# Nanobody design against peptidase M15

The target was peptidase M15 from Vibrionaceae.

Target sequence: MPIEGKYFKAHELACKCCGKHGVTQDLVNRLDLLRELWGKPIVLSSAYRCRNHPEERHKDTVGRHVQGIAVDIKYTGGELIELIALAKSLGFKGFGIAKTFLHIDLRKQDRYSVWFYN

Starting nanobody, numbered sequentially like the target: QVQLQESGGGLVQAGGSLRLSCVASGRISIFDVQVWFRQAPGKERKFVAAILEERLIYAESVKGRFTISRDNAKNTVHLQMNSLKPEDTAVYYCHSVDPDSTVTYWGKGTQVTVSS

Structure prediction before any mutation:
Amino acid sequence: MPIEGKYFKAHELACKCCGKHGVTQDLVNRLDLLRELWGKPIVLSSAYRCRNHPEERHKDTVGRHVQGIAVDIKYTGGELIELIALAKSLGFKGFGIAKTFLHIDLRKQDRYSVWFYN
Amino acid sequence: QVQLQESGGGLVQAGGSLRLSCVASGRISIFDVQVWFRQAPGKERKFVAAILEERLIYAESVKGRFTISRDNAKNTVHLQMNSLKPEDTAVYYCHSVDPDSTVTYWGKGTQVTVSS
């Protein structure tokens, strides 16, 4: 059985280019809790990515989506700050900010990584 | 090892109050995420209230009636439930998440029954 959660089903977590599954159970457990605390739907624009995914196949290193520990969450307006605060409290350490989505990941490190997509 | 134990449940008439406690043992940080969930018979487990550091979050159905609090010295989380309604009848579970660990903890639950 592919890994899924209460709020995030296997097809939502699968690689959009090939349908393969690869998210970790830890990621899904924390996403479910994030959804509970957020109190409204969370829409993923990306989760697991296979190595051949268009955004991954050119990279020299294995990205966090390929490791199964990252998602991109669609957001609007001022939701960004609240989503970051909740995700931080739930152990997410990587935060990539785009105009229409927030990347979060469970990288193992002591500090937080924050970056911007142009 | 961390163990969570809930107490304070019981039978109460509508409009009444109950105070639930959840005592954690072991190396739970006082800044861990602490959550109350509830599960009515035949229903999915639903979020009630949480403490994340100093932030308090409540389900819409309990806002203004329930108050979550923490006693750091006793490693205890409380849920004060006022103006209880029959729809609050459920088993209430304490849940703890250490943001730096993959291990999560659930208590065994305490029954709250609100009679009309």
């Amino acid at each position: 059985m592919p890994i899924e959660g209460k709020y995030f089903k296997a097809h939502e977590l699968a690689c959009k280019c090939c349908g393969k599954h690869g998210v970790t159970q830890d990621l899904v457990n924390r996403l479910d809790l994030l959804r509970e605390l957020w109190g409204k739907p969370i829409v993923l624009s990306s989760a697991y990515r296979c190595r051949n995914h268009p955004e991954e196949r050119h990279k020299d290193t294995v990205g966090r989506h390929v490791q199964g520990i990252a998602v991109d969450i669609k957001y609007t307006g001022g939701e960004l700050i609240e989503l970051i605060a909740l995700a931080k409290s739930l152990g997410f350490k990587g935060f990539g900010i785009a105009k229409t989505f927030l990347h979060i990941d469970l990288r193992k490190q002591d500090r937080y990584s924050v970056w911007f997509y142009n | 090892q961390v163990q969570l134990q809930e107490s304070g449940g019981g039978l109460v008439q509508a409009g009444g109050s109950l105070r639930l406690s959840c005592v954690a043992s072991g190396r739970i940080s006082i800044f861990d995420v602490q959550v109350w969930f509830r599960q009515a018979p035949g229903k999915e487990r639903k979020f009630v209230a949480a403490i994340l550091e100093e932030r308090l979050i409540y389900a819409e159905s309990v806002k203004g009636r329930f108050t979550i609090s923490r006693d750091n010295a006793k490693n205890t989380v409380h849920l004060q439930m006022n103006s209880l309604k029959p729809e609050d009848t459920a088993v209430y579970y304490c849940h703890s998440v250490d943001p730096d660990s993959t291990v999560t903890y659930w208590g065994k639950g305490t029954q709250v029954t609100v009679s009309s």

All structures and binding effects described here were computed, and none was measured.

## Trial 1: R55Q and S101G

The starting nanobody served as the first reference. Its CDR2 residue R55 formed a salt bridge with target E82, and its CDR3 residue S101 made a backbone hydrogen bond to target R30. Together, R55Q and S101G were predicted to weaken binding greatly. The variant could not be placed reliably on the target. Lost charge or a looser CDR3 could have been responsible.

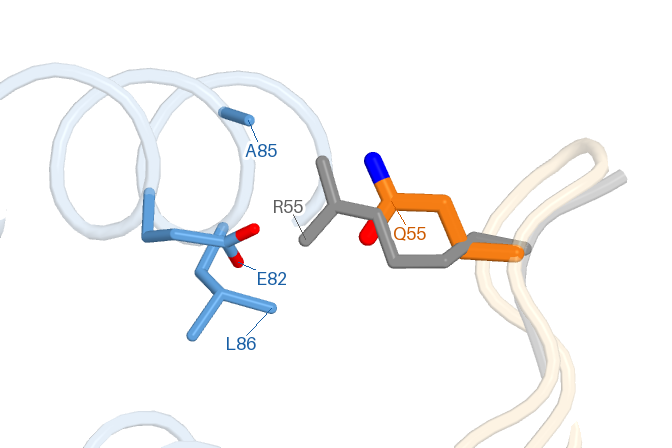
R55Q beside target E82, A85 and L86, with the old side chain gray, the new one orange and target residues blue. These views use one predicted model apiece and draw its polar contacts as dashes; the discussion ignores those that don't recur across predictions.

## Trial 2: I57T and T102N

I57T replaced a CDR2 residue that rested on target L37, and T102N a CDR3 residue that lay against target D26. The predicted effect was strongly negative. No dependable binding position emerged. Threonine may have covered the leucine less well, but the two substitutions could not be judged separately.

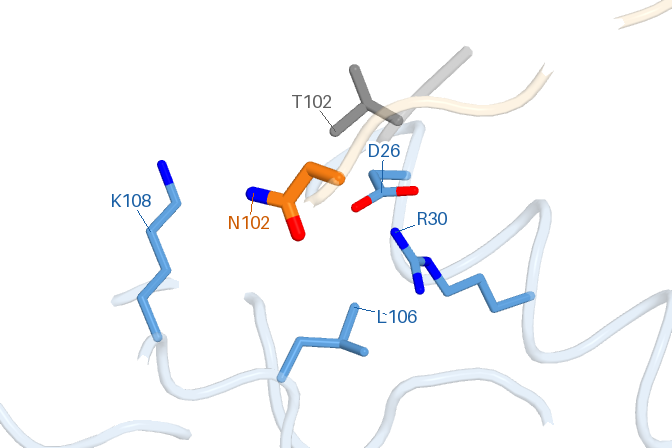
T102N with target D26, R30, L106 and K108.

## Trial 3: S101G

S101G was tried alone, at the serine whose backbone bonded to target R30. It was predicted to weaken binding severely, and the pose was uncertain. Glycine can make the same backbone bond, so its extra flexibility was the likelier problem. This substitution could have been enough to explain trial 1.

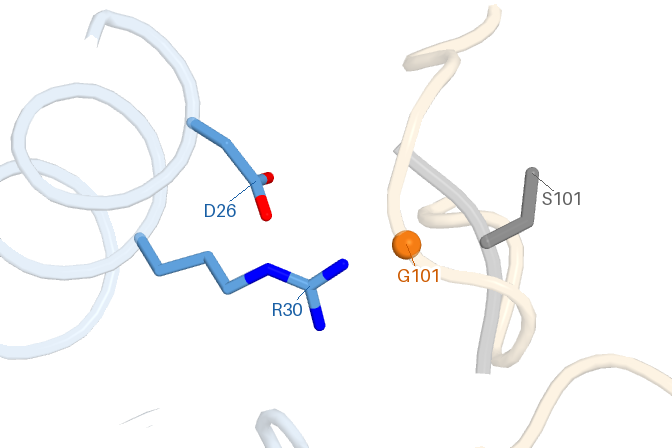
S101G with target D26 and R30.

## Trial 4: R55I and P99R

R55I changed the salt-bridge partner of target E82, while P99R changed a CDR3 proline whose backbone bonded to target R30. The pair had a large negative predicted effect and left no trustworthy pose. Isoleucine cannot pair with a glutamate, and an arginine near target R30 might have been repelled, though neither cause was isolated.

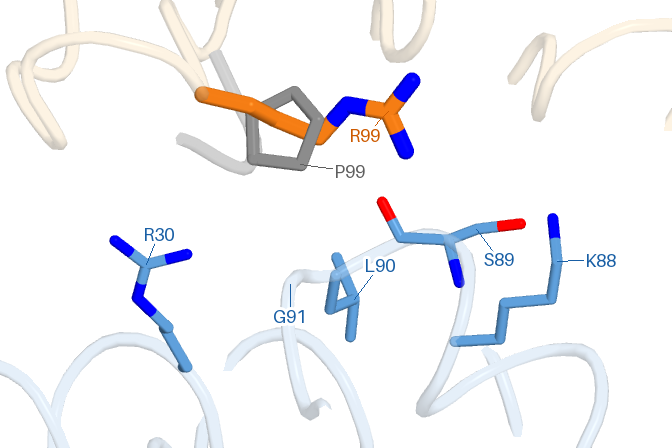
P99R with target R30, K88, S89, L90 and G91.

## Trial 5: P99F and T102H

P99F and T102H altered CDR3 residues that touched target R30 and D26, respectively. Predicted binding was essentially unchanged, and the reference stayed.

F99 lay against target R30, L90 and G91, and H102 added a hydrogen bond to target D26. Elsewhere, binder R55 bonded to the backbone of target A85. The losses included the salt bridge from binder D100 to target K93 and the bond from binder S101 to target R30. Gains and losses apparently cancelled.

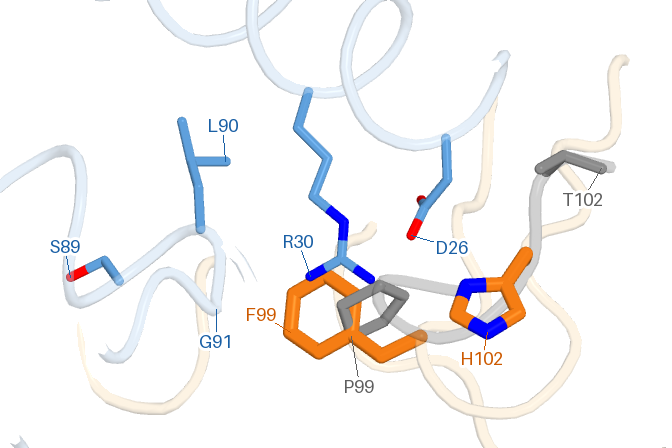
P99F and T102H with target D26, R30, S89, L90 and G91.

## Trial 6: P99A

P99A put a small side chain in place of the proline that bonded through its backbone to target R30. The predicted effect was negative, with no reliable pose. Alanine perhaps offered neither the rigidity of proline nor the broad surface of the phenylalanine in trial 5.

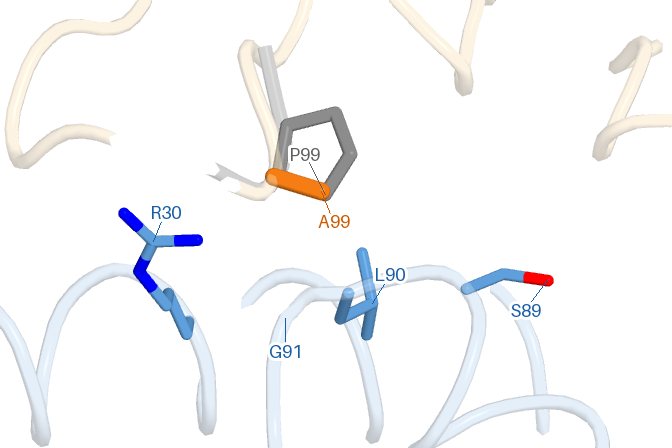
P99A with target R30, S89, L90 and G91.

## Trial 7: L52F

L52F enlarged a CDR2 residue nestled against target L37 and S89. Binding was predicted to weaken sharply. No convincing placement was found, so the cause was uncertain, but a rigid ring may have been too bulky for the space between these two helical residues.

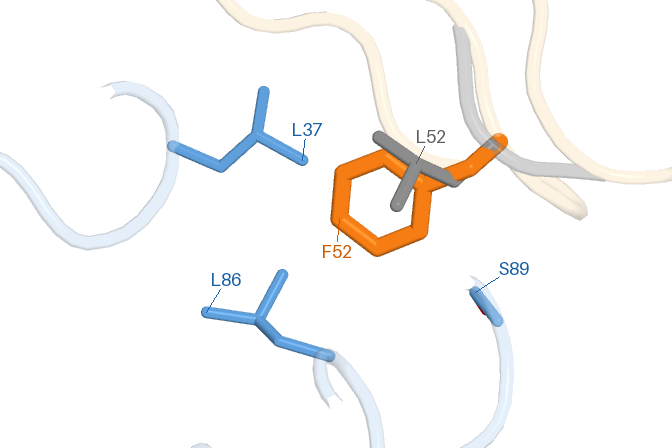
L52F with target L37, L86 and S89.

## Trial 8: I57R

I57R put a long, charged side chain where isoleucine had rested on target L37. The predicted effect was strongly positive, and the variant became the reference.

R57 lay along target E36 and L37 and hydrogen-bonded to the backbone of both. Arginine probably suited this spot because its stem could cover nonpolar surface while its tip reached backbone carbonyls near the end of a helix. The nanobody also shifted: its V33 met target L37, its F47 moved onto target L33, and its R55 bonded to the backbone of target L37. It gave up a bond from R45 to target K6 and a salt bridge from E53 to target K88.

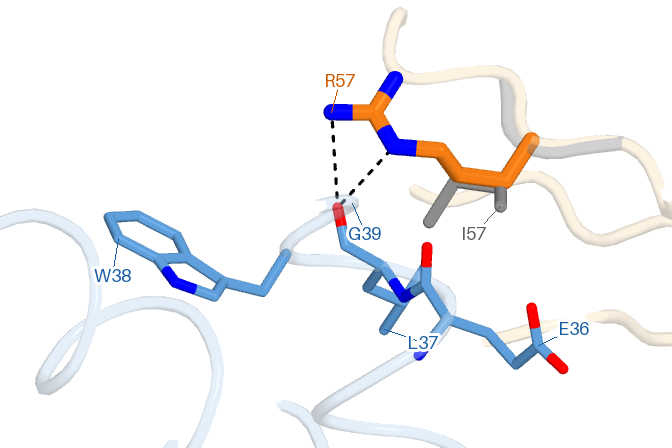
I57R with target E36, L37, W38 and G39.

## Trial 9: V97I and T104N

In CDR3, V97 sat against target L90, and T104 only grazed target R30. The combination of V97I and T104N was predicted to strengthen binding, so both were carried into the new reference alongside I57R.

I97 kept the contact with target L90, and N104 formed a hydrogen bond to target D26. A fuller hydrophobic fit, an amide donor for the aspartate, or both could have explained the gain.

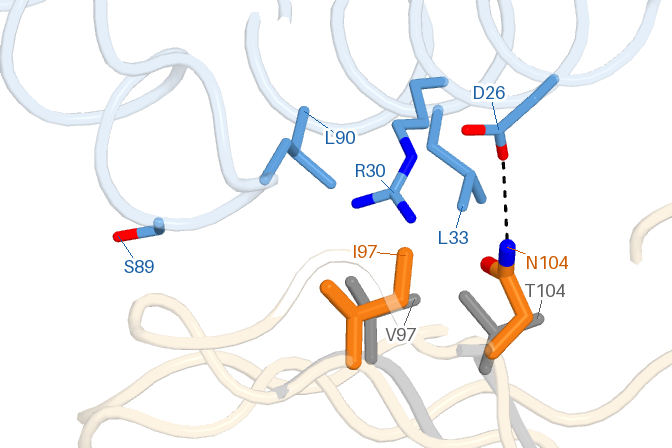
V97I and T104N with target D26, R30, L33, S89 and L90.

## Trial 10: R57Y

R57Y exchanged the arginine that bonded to the backbone of target E36 and L37 for an aromatic residue. A large negative effect was predicted.

Y57 leaned on target L37 and L86 without those bonds. The pose moved, and binder V33 lost touch with target L37, S89 and L90. New contacts elsewhere, such as binder I97 on target L33, did not appear to make up for the missing polar anchor.

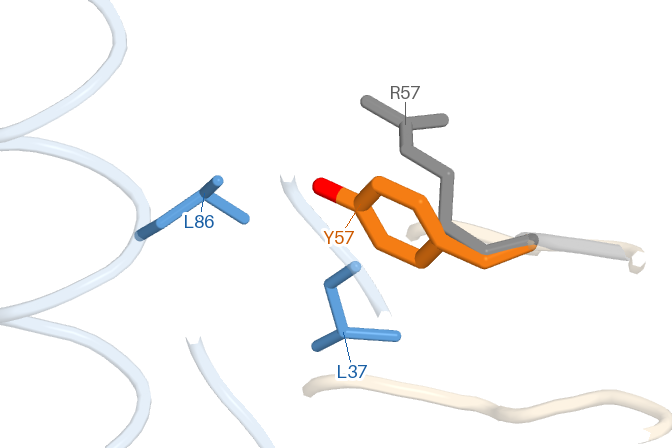
R57Y with target L37 and L86.

## Trial 11: V33G and P99G

V33G removed a CDR1 side chain that touched target L37, S89 and L90, and P99G removed the ring that now lay on target S89. The pair was predicted to weaken binding greatly, and the pose could not be established. The glycines probably cost both packing surface and loop stiffness, in unknown shares.

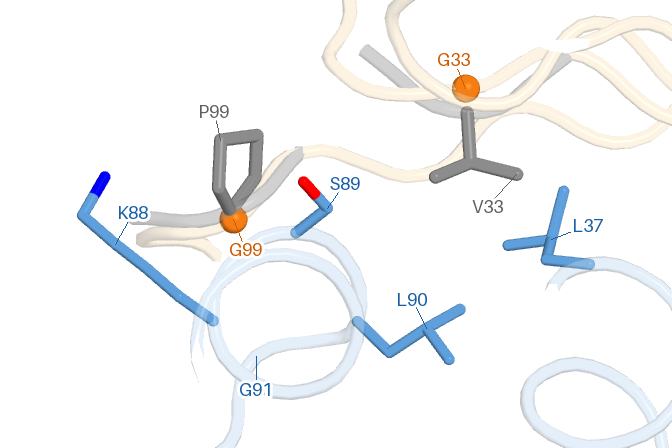
V33G and P99G with target L37, K88, S89, L90 and G91.

## Trial 12: R55S

R55S shortened an arginine that by now covered target L37 and L86, bonded to the L37 backbone and paired with target E82. The predicted effect was large and negative.

S55 made no lasting contact, and the nanobody shifted. Starting contacts with target K6 and K88 returned, while binder R57 lost its bond to the backbone of target E36. R55 therefore seemed to help hold the arrangement reached in trial 8.

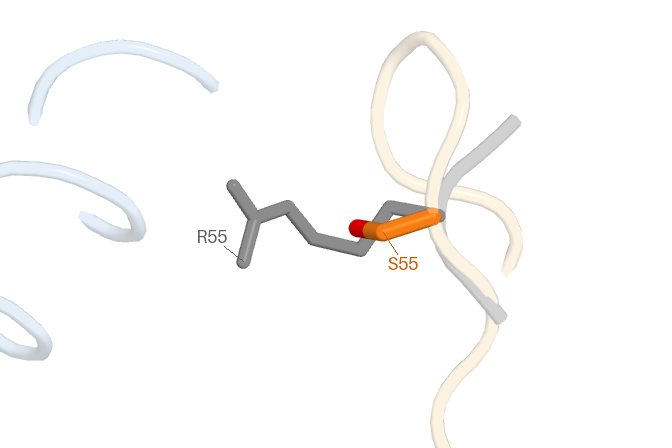
Close-up of the binder substitution R55S.

## Trial 13: R57W

R57W placed tryptophan at the position that bonded to the backbone of target E36 and L37. It was predicted to weaken binding, though less than tyrosine had.

W57 kept a bond to the target L37 backbone and lay on target L37 and L86, but it did not engage target E36. Binder L52 also lost its contacts with target L37 and S89. The indole NH probably replaced only part of the arginine's hydrogen bonding, and the ring may have displaced its neighbors.

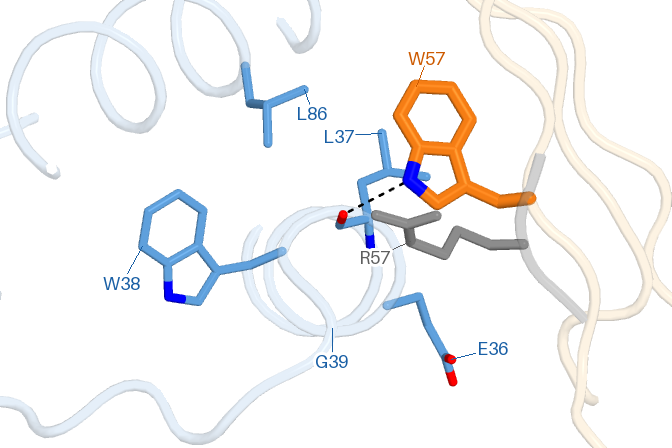
R57W with target E36, L37, W38, G39 and L86.

## Trial 14: L52T and N104Y

L52T changed the leucine against target L37 and S89, and N104Y changed the asparagine bonded to target D26. Their joint predicted effect was negative.

T52 reached only target L37. Y104 bonded to target D26 and R30 and rested on target N29, and binder D32 and R55 gained bonds to target S89 and W38, respectively. However, binder V35 and F47 came away from target L33. The lost hydrophobic packing may have outweighed the added hydrogen bonds.

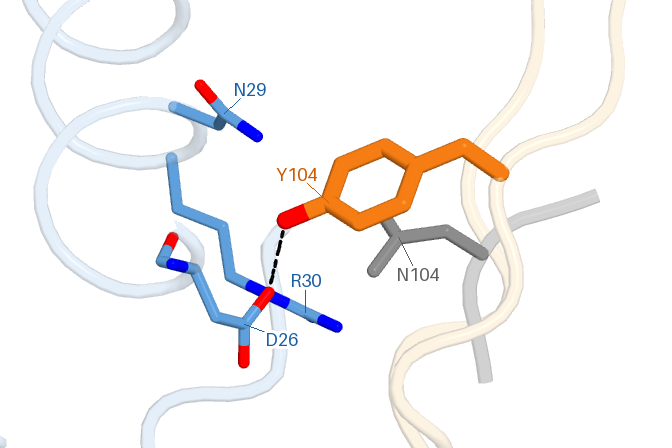
N104Y with target D26, N29 and R30.

## Trial 15: N104Q

N104Q lengthened the amide side chain that bonded to target D26. The predicted effect was neutral, and the reference kept N104.

Q104 preserved the bond and also touched target R30. Binder D100 gained a backbone bond to target K93, and binder T102 met target G91, with no evident benefit. Either amide seemed able to serve the aspartate.

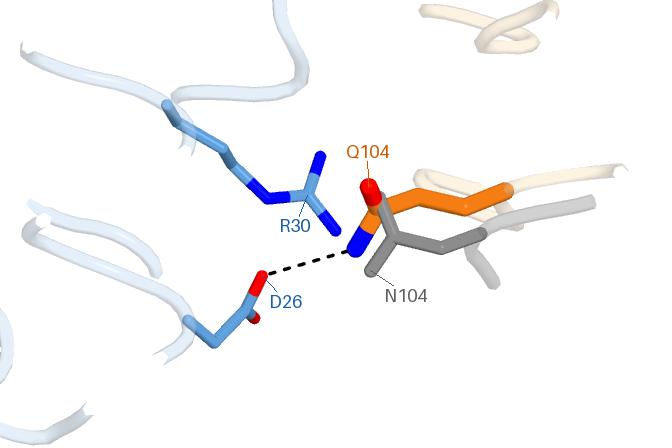
N104Q with target D26 and R30.

## Trial 16: L52N and R55H

L52N replaced the leucine on target L37 and S89, and R55H replaced the arginine spanning target L37, L86 and E82. Binding was predicted to weaken.

N52 only brushed target L37 and L86. H55 hydrogen-bonded to target E82 but lacked the arginine's salt bridge and other contacts. Despite gains elsewhere, including binder F37 on target L33, poorer coverage of the target's leucines was a plausible cause, to which either substitution could have contributed.

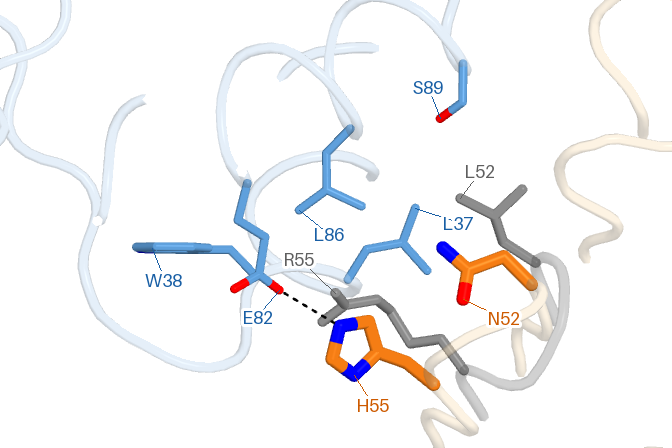
L52N and R55H with target L37, W38, E82, L86 and S89.

## Trial 17: S101T

S101T added a methyl group to a CDR3 serine that, in the reference, made only glancing contact with target R30 and G91. The predicted effect was positive, and the variant became the reference.

T101 had no persistent target contact of its own. Nearby, binder I97 settled on target R30, binder D100 made a backbone bond to target K93, and binder T102 bonded to the backbone of target G91. The branched side chain may have steadied the loop, which would also fit the loss predicted for glycine in trial 3.

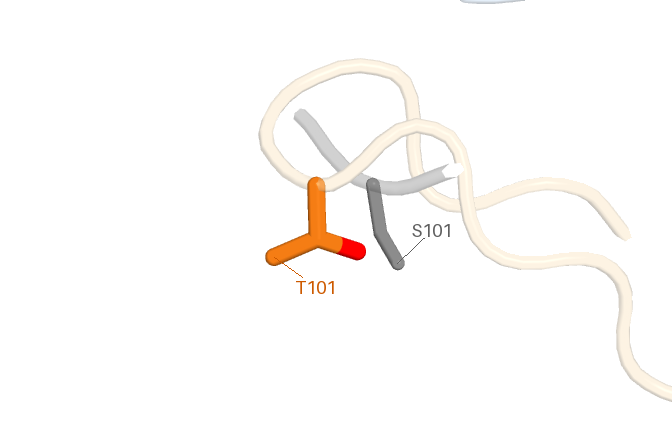
Close-up of the binder substitution S101T.

## Trial 18: R57W and P99W

R57W and P99W introduced tryptophans at the arginine bonded to target E36 and L37 and at the proline on target S89. The pair was predicted to weaken binding.

W57 again bonded to target L37 but not E36, and W99 scarcely reached target Y112. Binder L52 and R55 lost contacts with target L37. The resemblance to trial 13 suggested that R57W could account for much of the loss.

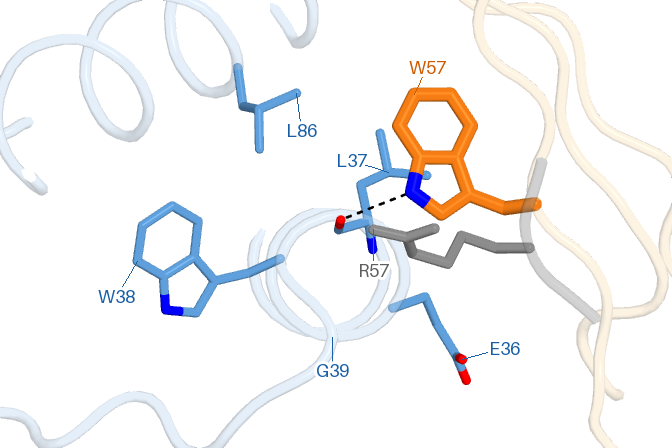
R57W with target E36, L37, W38, G39 and L86.

## Trial 19: R55E

R55E reversed the charge of the residue that paired with target E82 and lay across target L37 and L86. The predicted effect was strongly negative, and no credible pose remained. Glutamate would probably have repelled target E82, and it could not donate a hydrogen bond to the target L37 backbone.

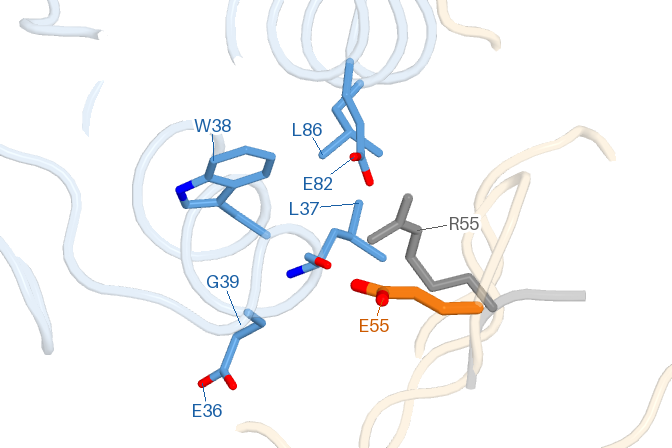
R55E with target E36, L37, W38, G39, E82 and L86.

## The final design

The best design was the reference from trial 17, carrying I57R, V97I, S101T and T104N. Its interface was modelled with confidence, and it was predicted to bind much more strongly than the starting nanobody.

Final sequence: QVQLQESGGGLVQAGGSLRLSCVASGRISIFDVQVWFRQAPGKERKFVAAILEERLRYAESVKGRFTISRDNAKNTVHLQMNSLKPEDTAVYYCHSIDPDTTVNYWGKGTQVTVSS

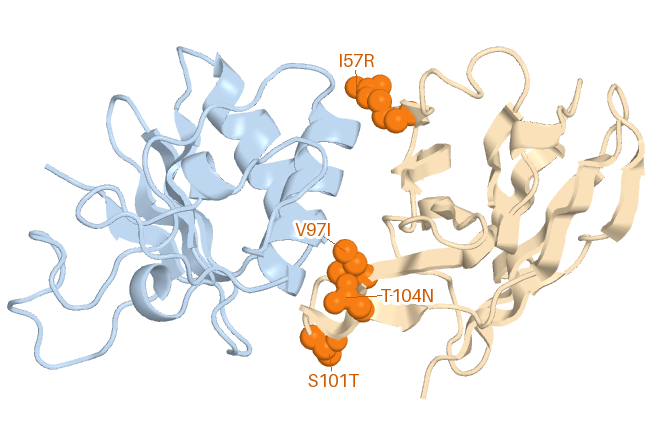
The whole final complex, with the target pale blue, the binder pale orange and the side chains that differ from the start as orange spheres.

## What the predictions favored

The predictions favored nonpolar cover for the target's helical leucines. Binder V35, F37 and F47 lay on target L33, binder L52 on target L37 and S89, and binder I97 on target L90 and R30. Leucine fared best at binder position 52, although the smaller polar replacements were tried only in pairs.

They also favored arginines at binder positions 55 and 57, which combined packing with hydrogen bonds to the target backbone around E36 and L37. R55 added a salt bridge to target E82.

In CDR3, the preferred residues were threonine at 101, probably for loop shape, and an amide at 104 facing target D26, the latter introduced together with I97. Binder D100 and T102 supplied bonds to target K93, G91 and R30.

The predictions argued against a short or acidic residue at binder position 55, aromatic rings at 52 or 57, alanine at 99 and glycine at 101. Extra contacts at the edge tended not to improve predicted binding when packing on the target's leucines was lost.